# Editing a minibinder against ribosomal protein uL29

The target, bacterial large ribosomal subunit protein uL29: MKVKDMRALDSKGLQSKLDELLEQKFTLRMQIATGQQGNHAALRDAKRTIARVKTIMNEKVNEKVRGEA

The starting binder, 83 residues long: SAARRREVLALLRRAAAEAKSPAEQKAFEALKYFAKDIFAGDPDADDLLEDLENFRRKRGVYSPELDRLLRLVRDEGDDDDDQ

Structure prediction before any mutation:
Amino acid sequence: MKVKDMRALDSKGLQSKLDELLEQKFTLRMQIATGQQGNHAALRDAKRTIARVKTIMNEKVNEKVRGEA
Amino acid sequence: SAARRREVLALLRRAAAEAKSPAEQKAFEALKYFAKDIFAGDPDADDLLEDLENFRRKRGVYSPELDRLLRLVRDEGDDDDDQ
Repeated sequence: MKVKDMRALDSKGLQSKLDELLEQKFTLRMQIATGQQGNHAALRDAKRTIARVKTIMNEKVNEKVRGEA
Repeated sequence: SAARRREVLALLRRAAAEAKSPAEQKAFEALKYFAKDIFAGDPDADDLLEDLENFRRKRGVYSPELDRLLRLVRDEGDDDDDQ
């Protein structure tokens, strides 16, 4: 999902995406821990995407505060 | 200590076997595998445990035994030497 698509989501959509990413990260952790697949690049990418979603969520909160103030 | 680490892993194995729901079972299994990596010196210990906390919160796994075992894993994981 591109950043532009993330910015188009409302707060509920961003939270749903964050929950999906956290589930994916947990699954990757389990696969690595059990020796099924050591895809550390995918884990790193999941971490980066989670951080980006959190950043965009914070931007939307700040936009609402400024818009109402 | 190695002996306490083995005891913690045994407790996790039993807790997973006795779990009352699939989500609870998965949480105990995940902690068991993460603890093995943490005890082996995985530098990502805090992130492993945070991932488990997120999973348990999302799935609603509220278990005092899970809380206790999480604490035990943190305590034994922080100690590079036997205490």

The site is helical, with a hydrophobic patch formed by target F26, M30 and A33. Nearby, target K25, R29 and K47 carry positive charge, and D19 and E23 negative charge. The binder meets this surface with helices 2 and 3 and their connecting loop.

Nothing here is measured: all structures and outcomes are computed predictions. Each trial edits the baseline, the best design so far, which changes only when edits are kept.

## 1. D47W

Binder D47, on helix 3, forms salt bridges with target K25, R29 and K47. Would D47W make binding worse or better?

Result: Far worse, the model predicts. No reliable bound arrangement emerges, probably because a bulky, neutral ring replaces an acid among positive charges.

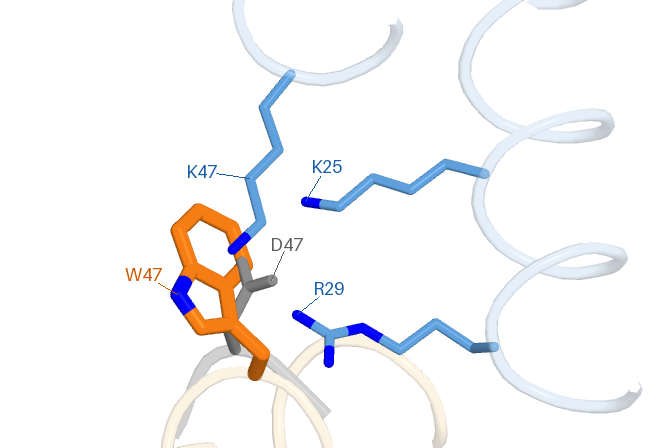
D47W overlaid on the earlier pose by target K25, R29 and K47, with the old side chain gray, the new orange and target residues blue. Dashes in these pictures mark polar contacts in a single prediction; the text goes by what most predictions agree on, which may be fewer bonds.

## 2. A30T

Binder A30, on helix 2, rests against target F26 and M30. Is the A30T variant a stronger or weaker binder than the baseline?

Result: A much weaker one, by prediction. The model cannot place it convincingly, suggesting too little room for threonine's branched, polar side chain.

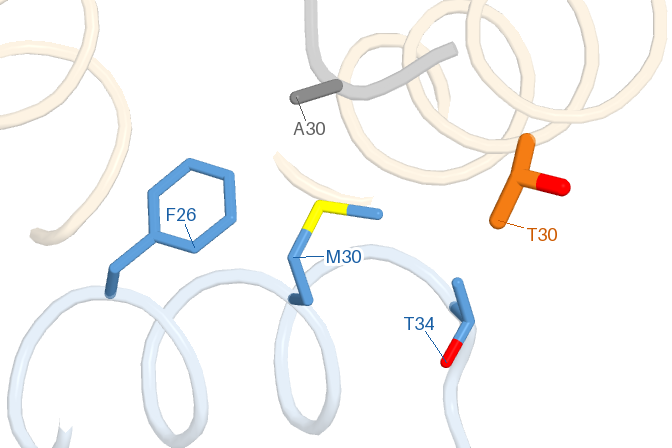
A30T overlaid on the earlier pose by target F26, M30 and T34.

## 3. K58I

On helix 3, binder K58 hydrogen-bonds to target D19's backbone and pairs with target E23. How does K58I affect the bound state?

Result: It is predicted to be stabilised, and the edit is kept. I58 lies against target D19, which gains a salt bridge from binder R57. Together these may outweigh the lost lysine contacts.

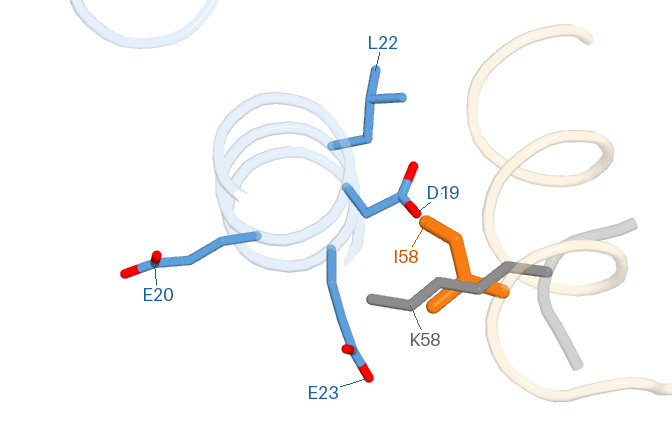
K58I beside target D19, E20, L22 and E23.

## 4. F34W, N54I, F55Y, R57Y

Binder F34, on helix 2, touches target F26, R29 and M30. On helix 3, N54, F55 and R57 meet target L22, F26 and D19, respectively. Following F34W, N54I, F55Y and R57Y, how does the binder compare?

Result: Predicted binding is far worse, with no dependable placement. Larger rings may crowd the patch, and tyrosine cannot replace R57's charge, but no edit is isolated.

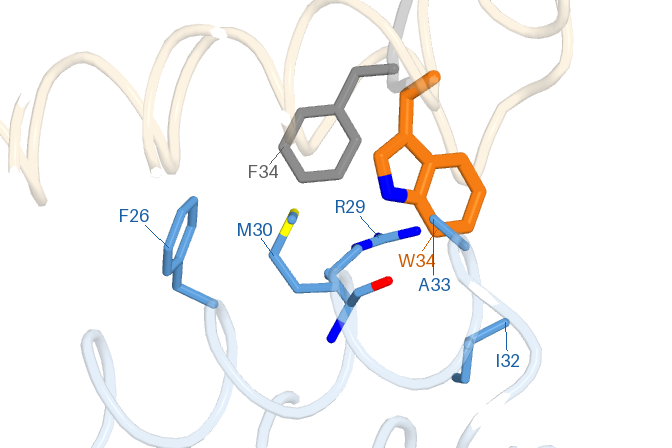
F34W overlaid on the earlier pose by target F26, R29, M30 and A33.

## 5. I58L

Binder I58 sits against target D19. Is I58L worth synthesizing for tighter binding?

Result: No, it is expected to bind far worse. Its position on the target becomes uncertain. Leucine and isoleucine differ only in branching, so shape seems to matter beyond hydrophobicity.

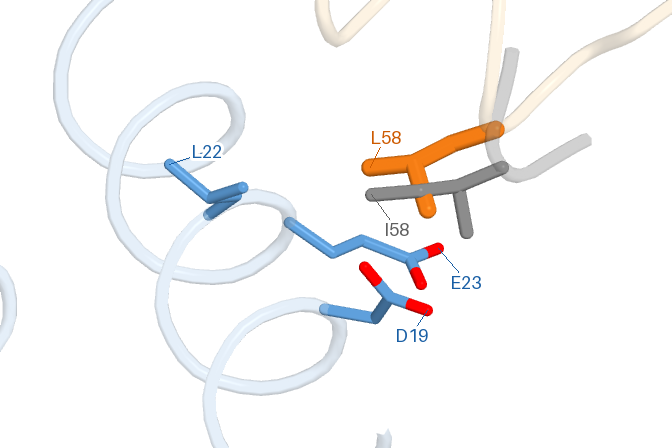
I58L beside target D19, L22 and E23.

## 6. A3G

Binder A3, on helix 1, makes no lasting target contact. True or false: with A3G, predicted binding falls below the baseline's.

Result: False; it is predicted to bind better, and the edit is kept. G3 makes no lasting contact either, so the contacts leave this gain unexplained.

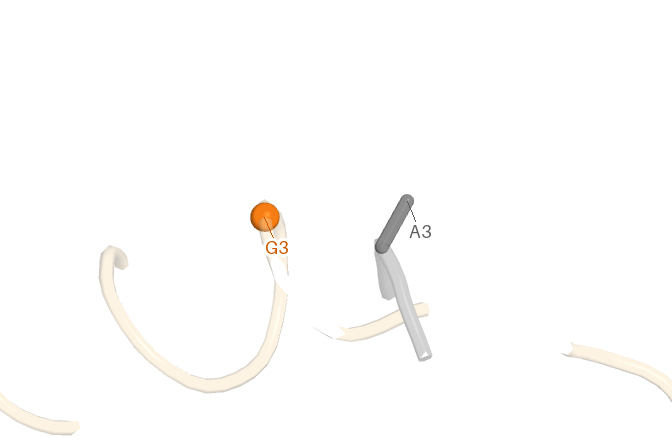
A3G, with no target residue close enough to draw.

## 7. D37A

Binder D37, on helix 2, grazes target A33. Hypothetically, would D37A worsen or improve binding?

Result: Predicted binding worsens. A37 has no stable target contact, although binder E50 gains a salt bridge to target K54. These changes do not clearly explain the decline.

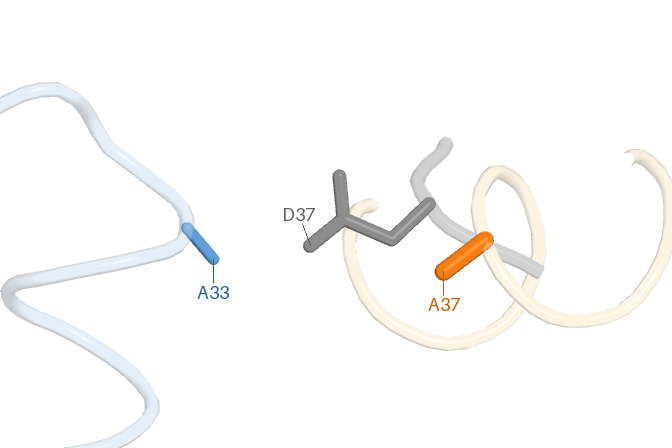
D37A beside target A33.

## 8. A30G, A45V, D47E, N54D

Binder A30 touches target F26 and M30, D47 pairs with target K25 and R29, and N54 meets target L22. A45, on helix 3, has no steady partner. Do A30G, A45V, D47E and N54D give a stronger or weaker binder?

Result: A far weaker one in the model, with no trustworthy bound structure. Glycine may loosen helix 2, or the new acids may fit poorly; their effects cannot be separated.

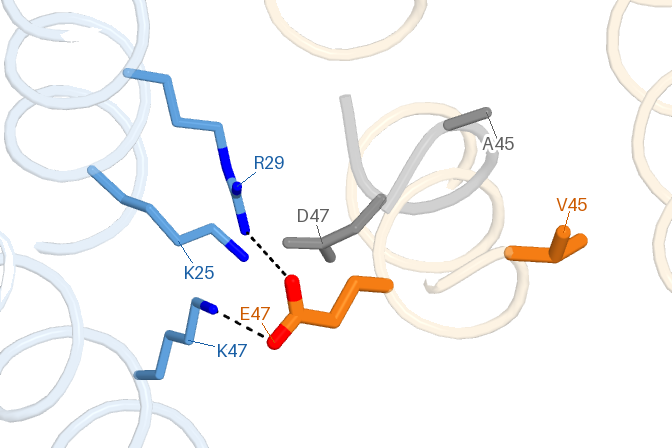
D47E and A45V with target K25, R29 and K47.

## 9. F55L

Binder F55 leans on target F26. What is the impact of F55L on the bound state?

Result: It is strongly destabilised in the prediction. No clear binding mode remains, perhaps because leucine cannot reproduce the contact between aromatic rings.

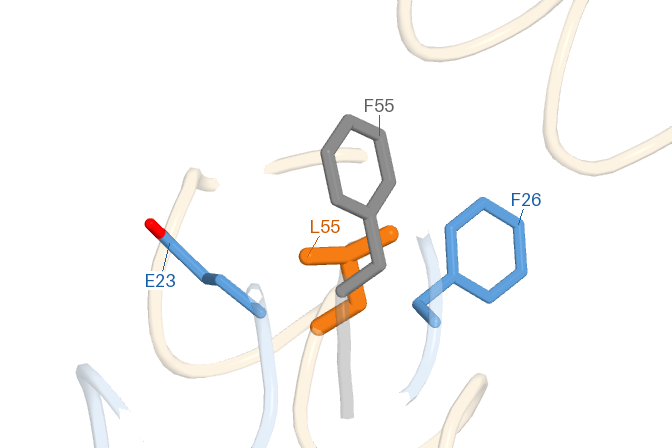
F55L beside target E23 and F26.

## 10. Y33T

Binder Y33, on helix 2, covers target A33 and T34. Following Y33T, how does the binder compare with the baseline?

Result: It is predicted to bind far worse. T33 reaches only target A33. Salt bridges appear from binder D47 to target K47 and binder E50 to target K54, but apparently cannot replace the ring's coverage.

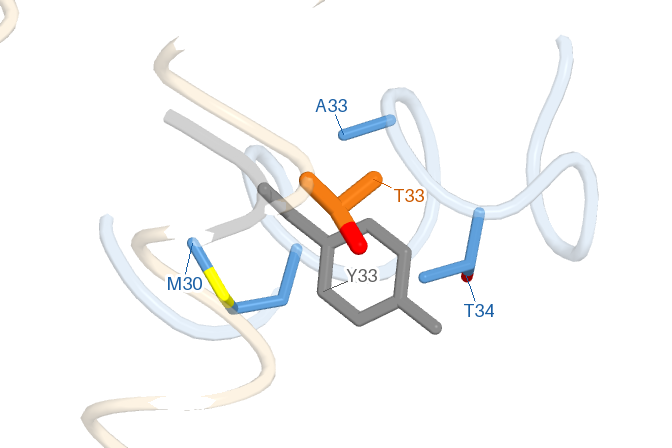
Y33T beside target M30, A33 and T34.

## 11. D44N, D47S, L48F, R57I

Binder D44, in the loop, pairs with target R29 and K47. On helix 3, D47 pairs with target K25 and R29, L48 touches R29, and R57 pairs with target D19. Is combining D44N, D47S, L48F and R57I worthwhile for tighter binding?

Result: No, computed binding is far worse. N44 and S47 hydrogen-bond to target R29, F48 only brushes the target, and I57 disengages. Binder F34 loses target F26 and M30, while binder K26 and F55 gain contacts. Lost salt bridges are a plausible cause, though no single edit can be blamed.

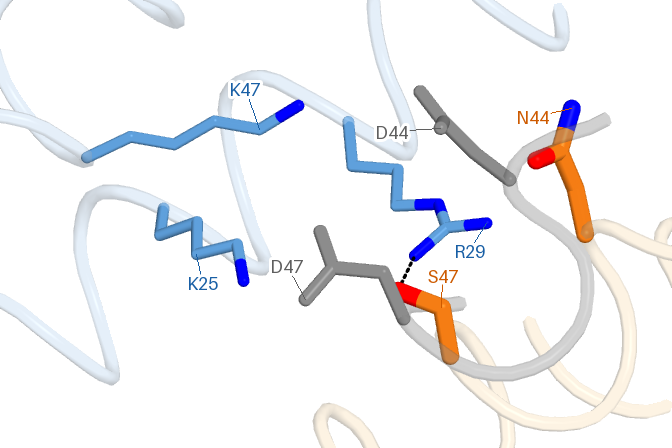
D47S and D44N beside target K25, R29 and K47.

## 12. D47P, L52Q, N54D, R57M

Along binder helix 3, D47 meets target K25 and R29, while L52, N54 and R57 meet target F26, L22 and D19, respectively. True or false: with D47P, L52Q, N54D and R57M, predicted binding falls below the baseline's.

Result: True, and the predicted drop is large. The model finds no convincing complex. Proline may distort the helix, and salt-bridging charges are removed, but the causes are entangled.

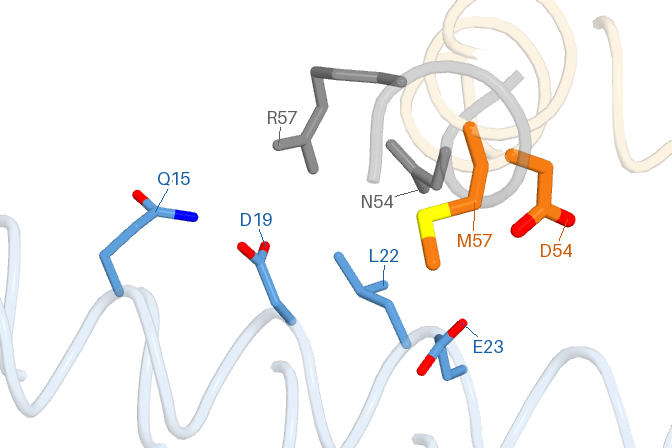
R57M and N54D overlaid on the earlier pose by target Q15, D19, L22 and E23.

## 13. D79L

Binder D79, in the acidic tail, has no persistent target contact. Would D79L make binding worse or better?

Result: Neither; predicted binding is about the same, so the baseline stands. L79 also stays uninvolved, which probably explains the tolerance.

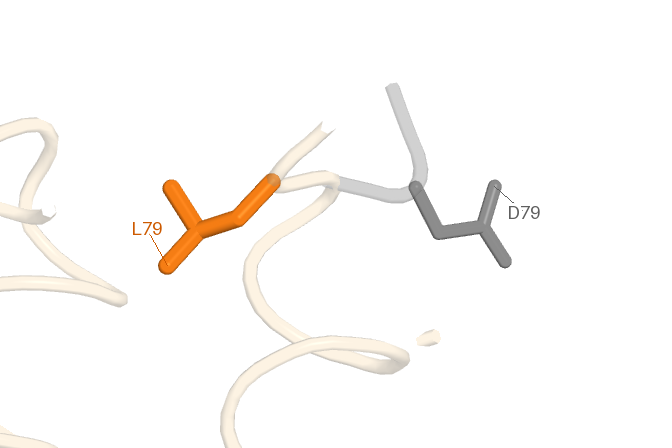
D79L, with the old binder overlaid on the new pose and no target residue nearby.

## 14. F34L

Binder F34 now contacts target F26, R29, M30 and A33. Which better describes the F34L variant: a stronger binder or a weaker one?

Result: A weaker one, by prediction. L34 holds no steady contact, and binder D44 loses its salt bridges, although binder Y33 gains target M30. Leucine seems too small to span the patch.

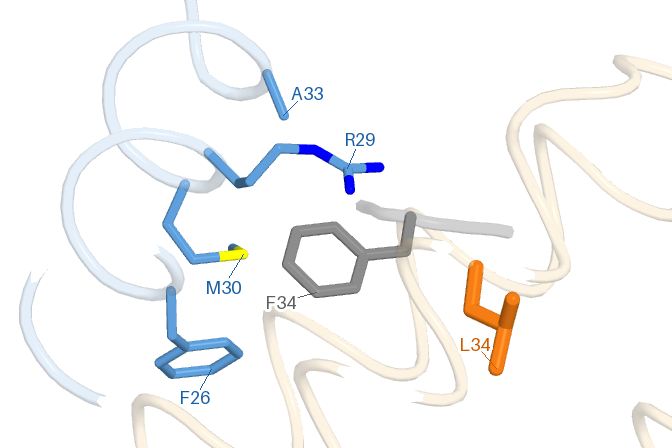
F34L beside target F26, R29, M30 and A33.

## 15. A17R, D44E, L48M, L52V

Binder A17, on helix 1, has no steady partner. D44 pairs with target R29 and K47, L48 touches target R29, and L52 touches target F26. How do A17R, D44E, L48M and L52V affect the bound state?

Result: The modelled bound state is stabilised, and all four edits are kept. E44 and M48 preserve their predecessors' contacts, V52 only skims target F26, and R17 stays uninvolved. Longer side chains may fit better around target R29, but no edit earns individual credit.

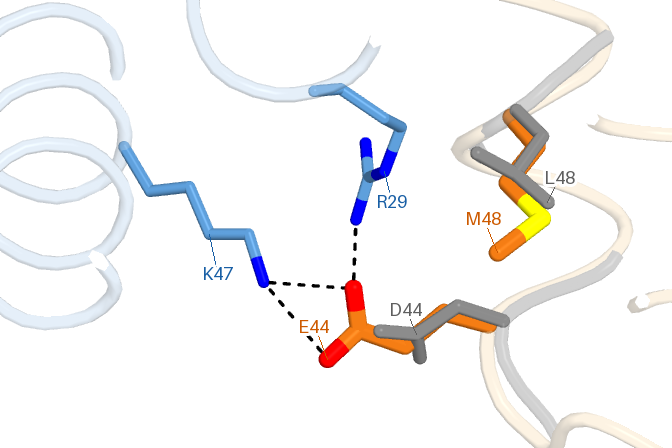
D44E and L48M beside target R29 and K47.

## 16. Q25R

Binder Q25, on helix 2, makes no sustained target contact. Following Q25R, how does the binder compare?

Result: It is predicted to bind comparably, and the baseline stands. The arginine finds no steady partner either, so its charge probably adds little.

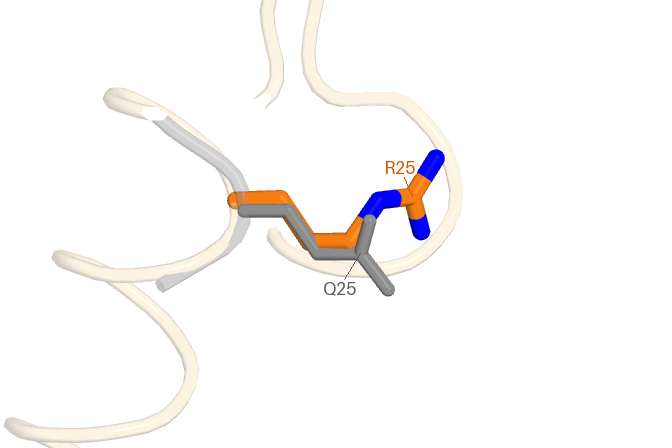
Q25R, with no target residue near enough to show.

## 17. N54Y

Binder N54 rests on target L22. Is N54Y worth synthesizing for tighter binding?

Result: No, predicted binding is far worse. The binder has no reliable placement, suggesting that a large ring does not fit here.

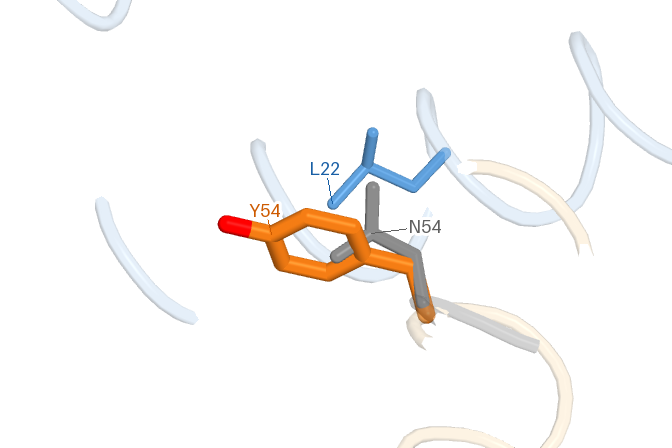
N54Y beside target L22.

## 18. F34Y

Binder F34 currently touches target R29, M30 and A33. True or false: with F34Y, predicted binding falls below the baseline's.

Result: True, it is predicted to bind less well. Y34 retains target R29 and A33 but loses M30, perhaps because the ring shifts to accommodate its hydroxyl.

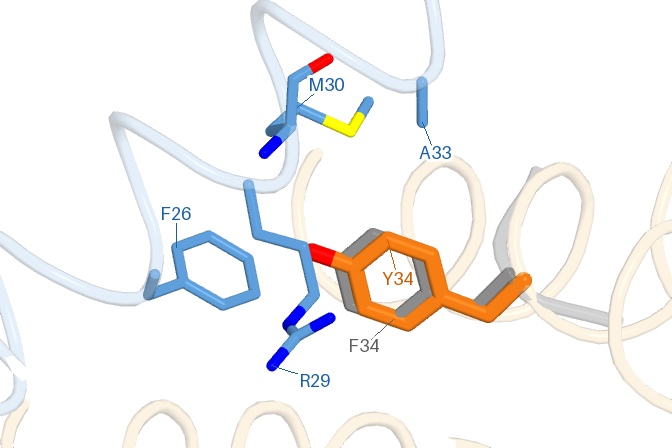
F34Y beside target F26, R29, M30 and A33.

## What this target wants

The best design carries A3G, A17R, D44E, L48M, L52V and K58I. It is predicted to bind far better than the start, with a confidently modelled interface.

Its sequence: SAGRRREVLALLRRAAREAKSPAEQKAFEALKYFAKDIFAGDPEADDMLEDVENFRRIRGVYSPELDRLLRLVRDEGDDDDDQ

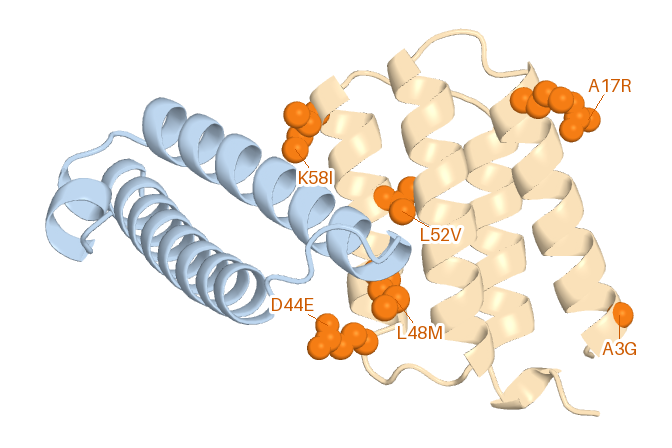
The final complex, with the target pale blue, the binder pale orange and side chains that differ from the start as orange spheres.

Over the target's hydrophobic patch, the predictions favor a small alanine at binder position 30, surrounded by aromatic Y33, F34 and F55. They disfavor shrinking these aromatics, adding a hydroxyl at 34, or placing threonine at 30.

Around the patch, they favor complementary charges. Binder acids at 44, 47 and 51 meet target K25, R29 and K47, with binder M48 against R29. Binder E50, R57 and R59 pair with target K54, D19 and E23, respectively. Of these positions, only 47 is edited alone, so the rest are less certain.

Near target L22 and D19, the predictions favor compact asparagine at binder 54 and isoleucine at 58. They argue against tyrosine at 54 and even leucine at 58: on this surface, a chemically similar side chain can still be a poor fit.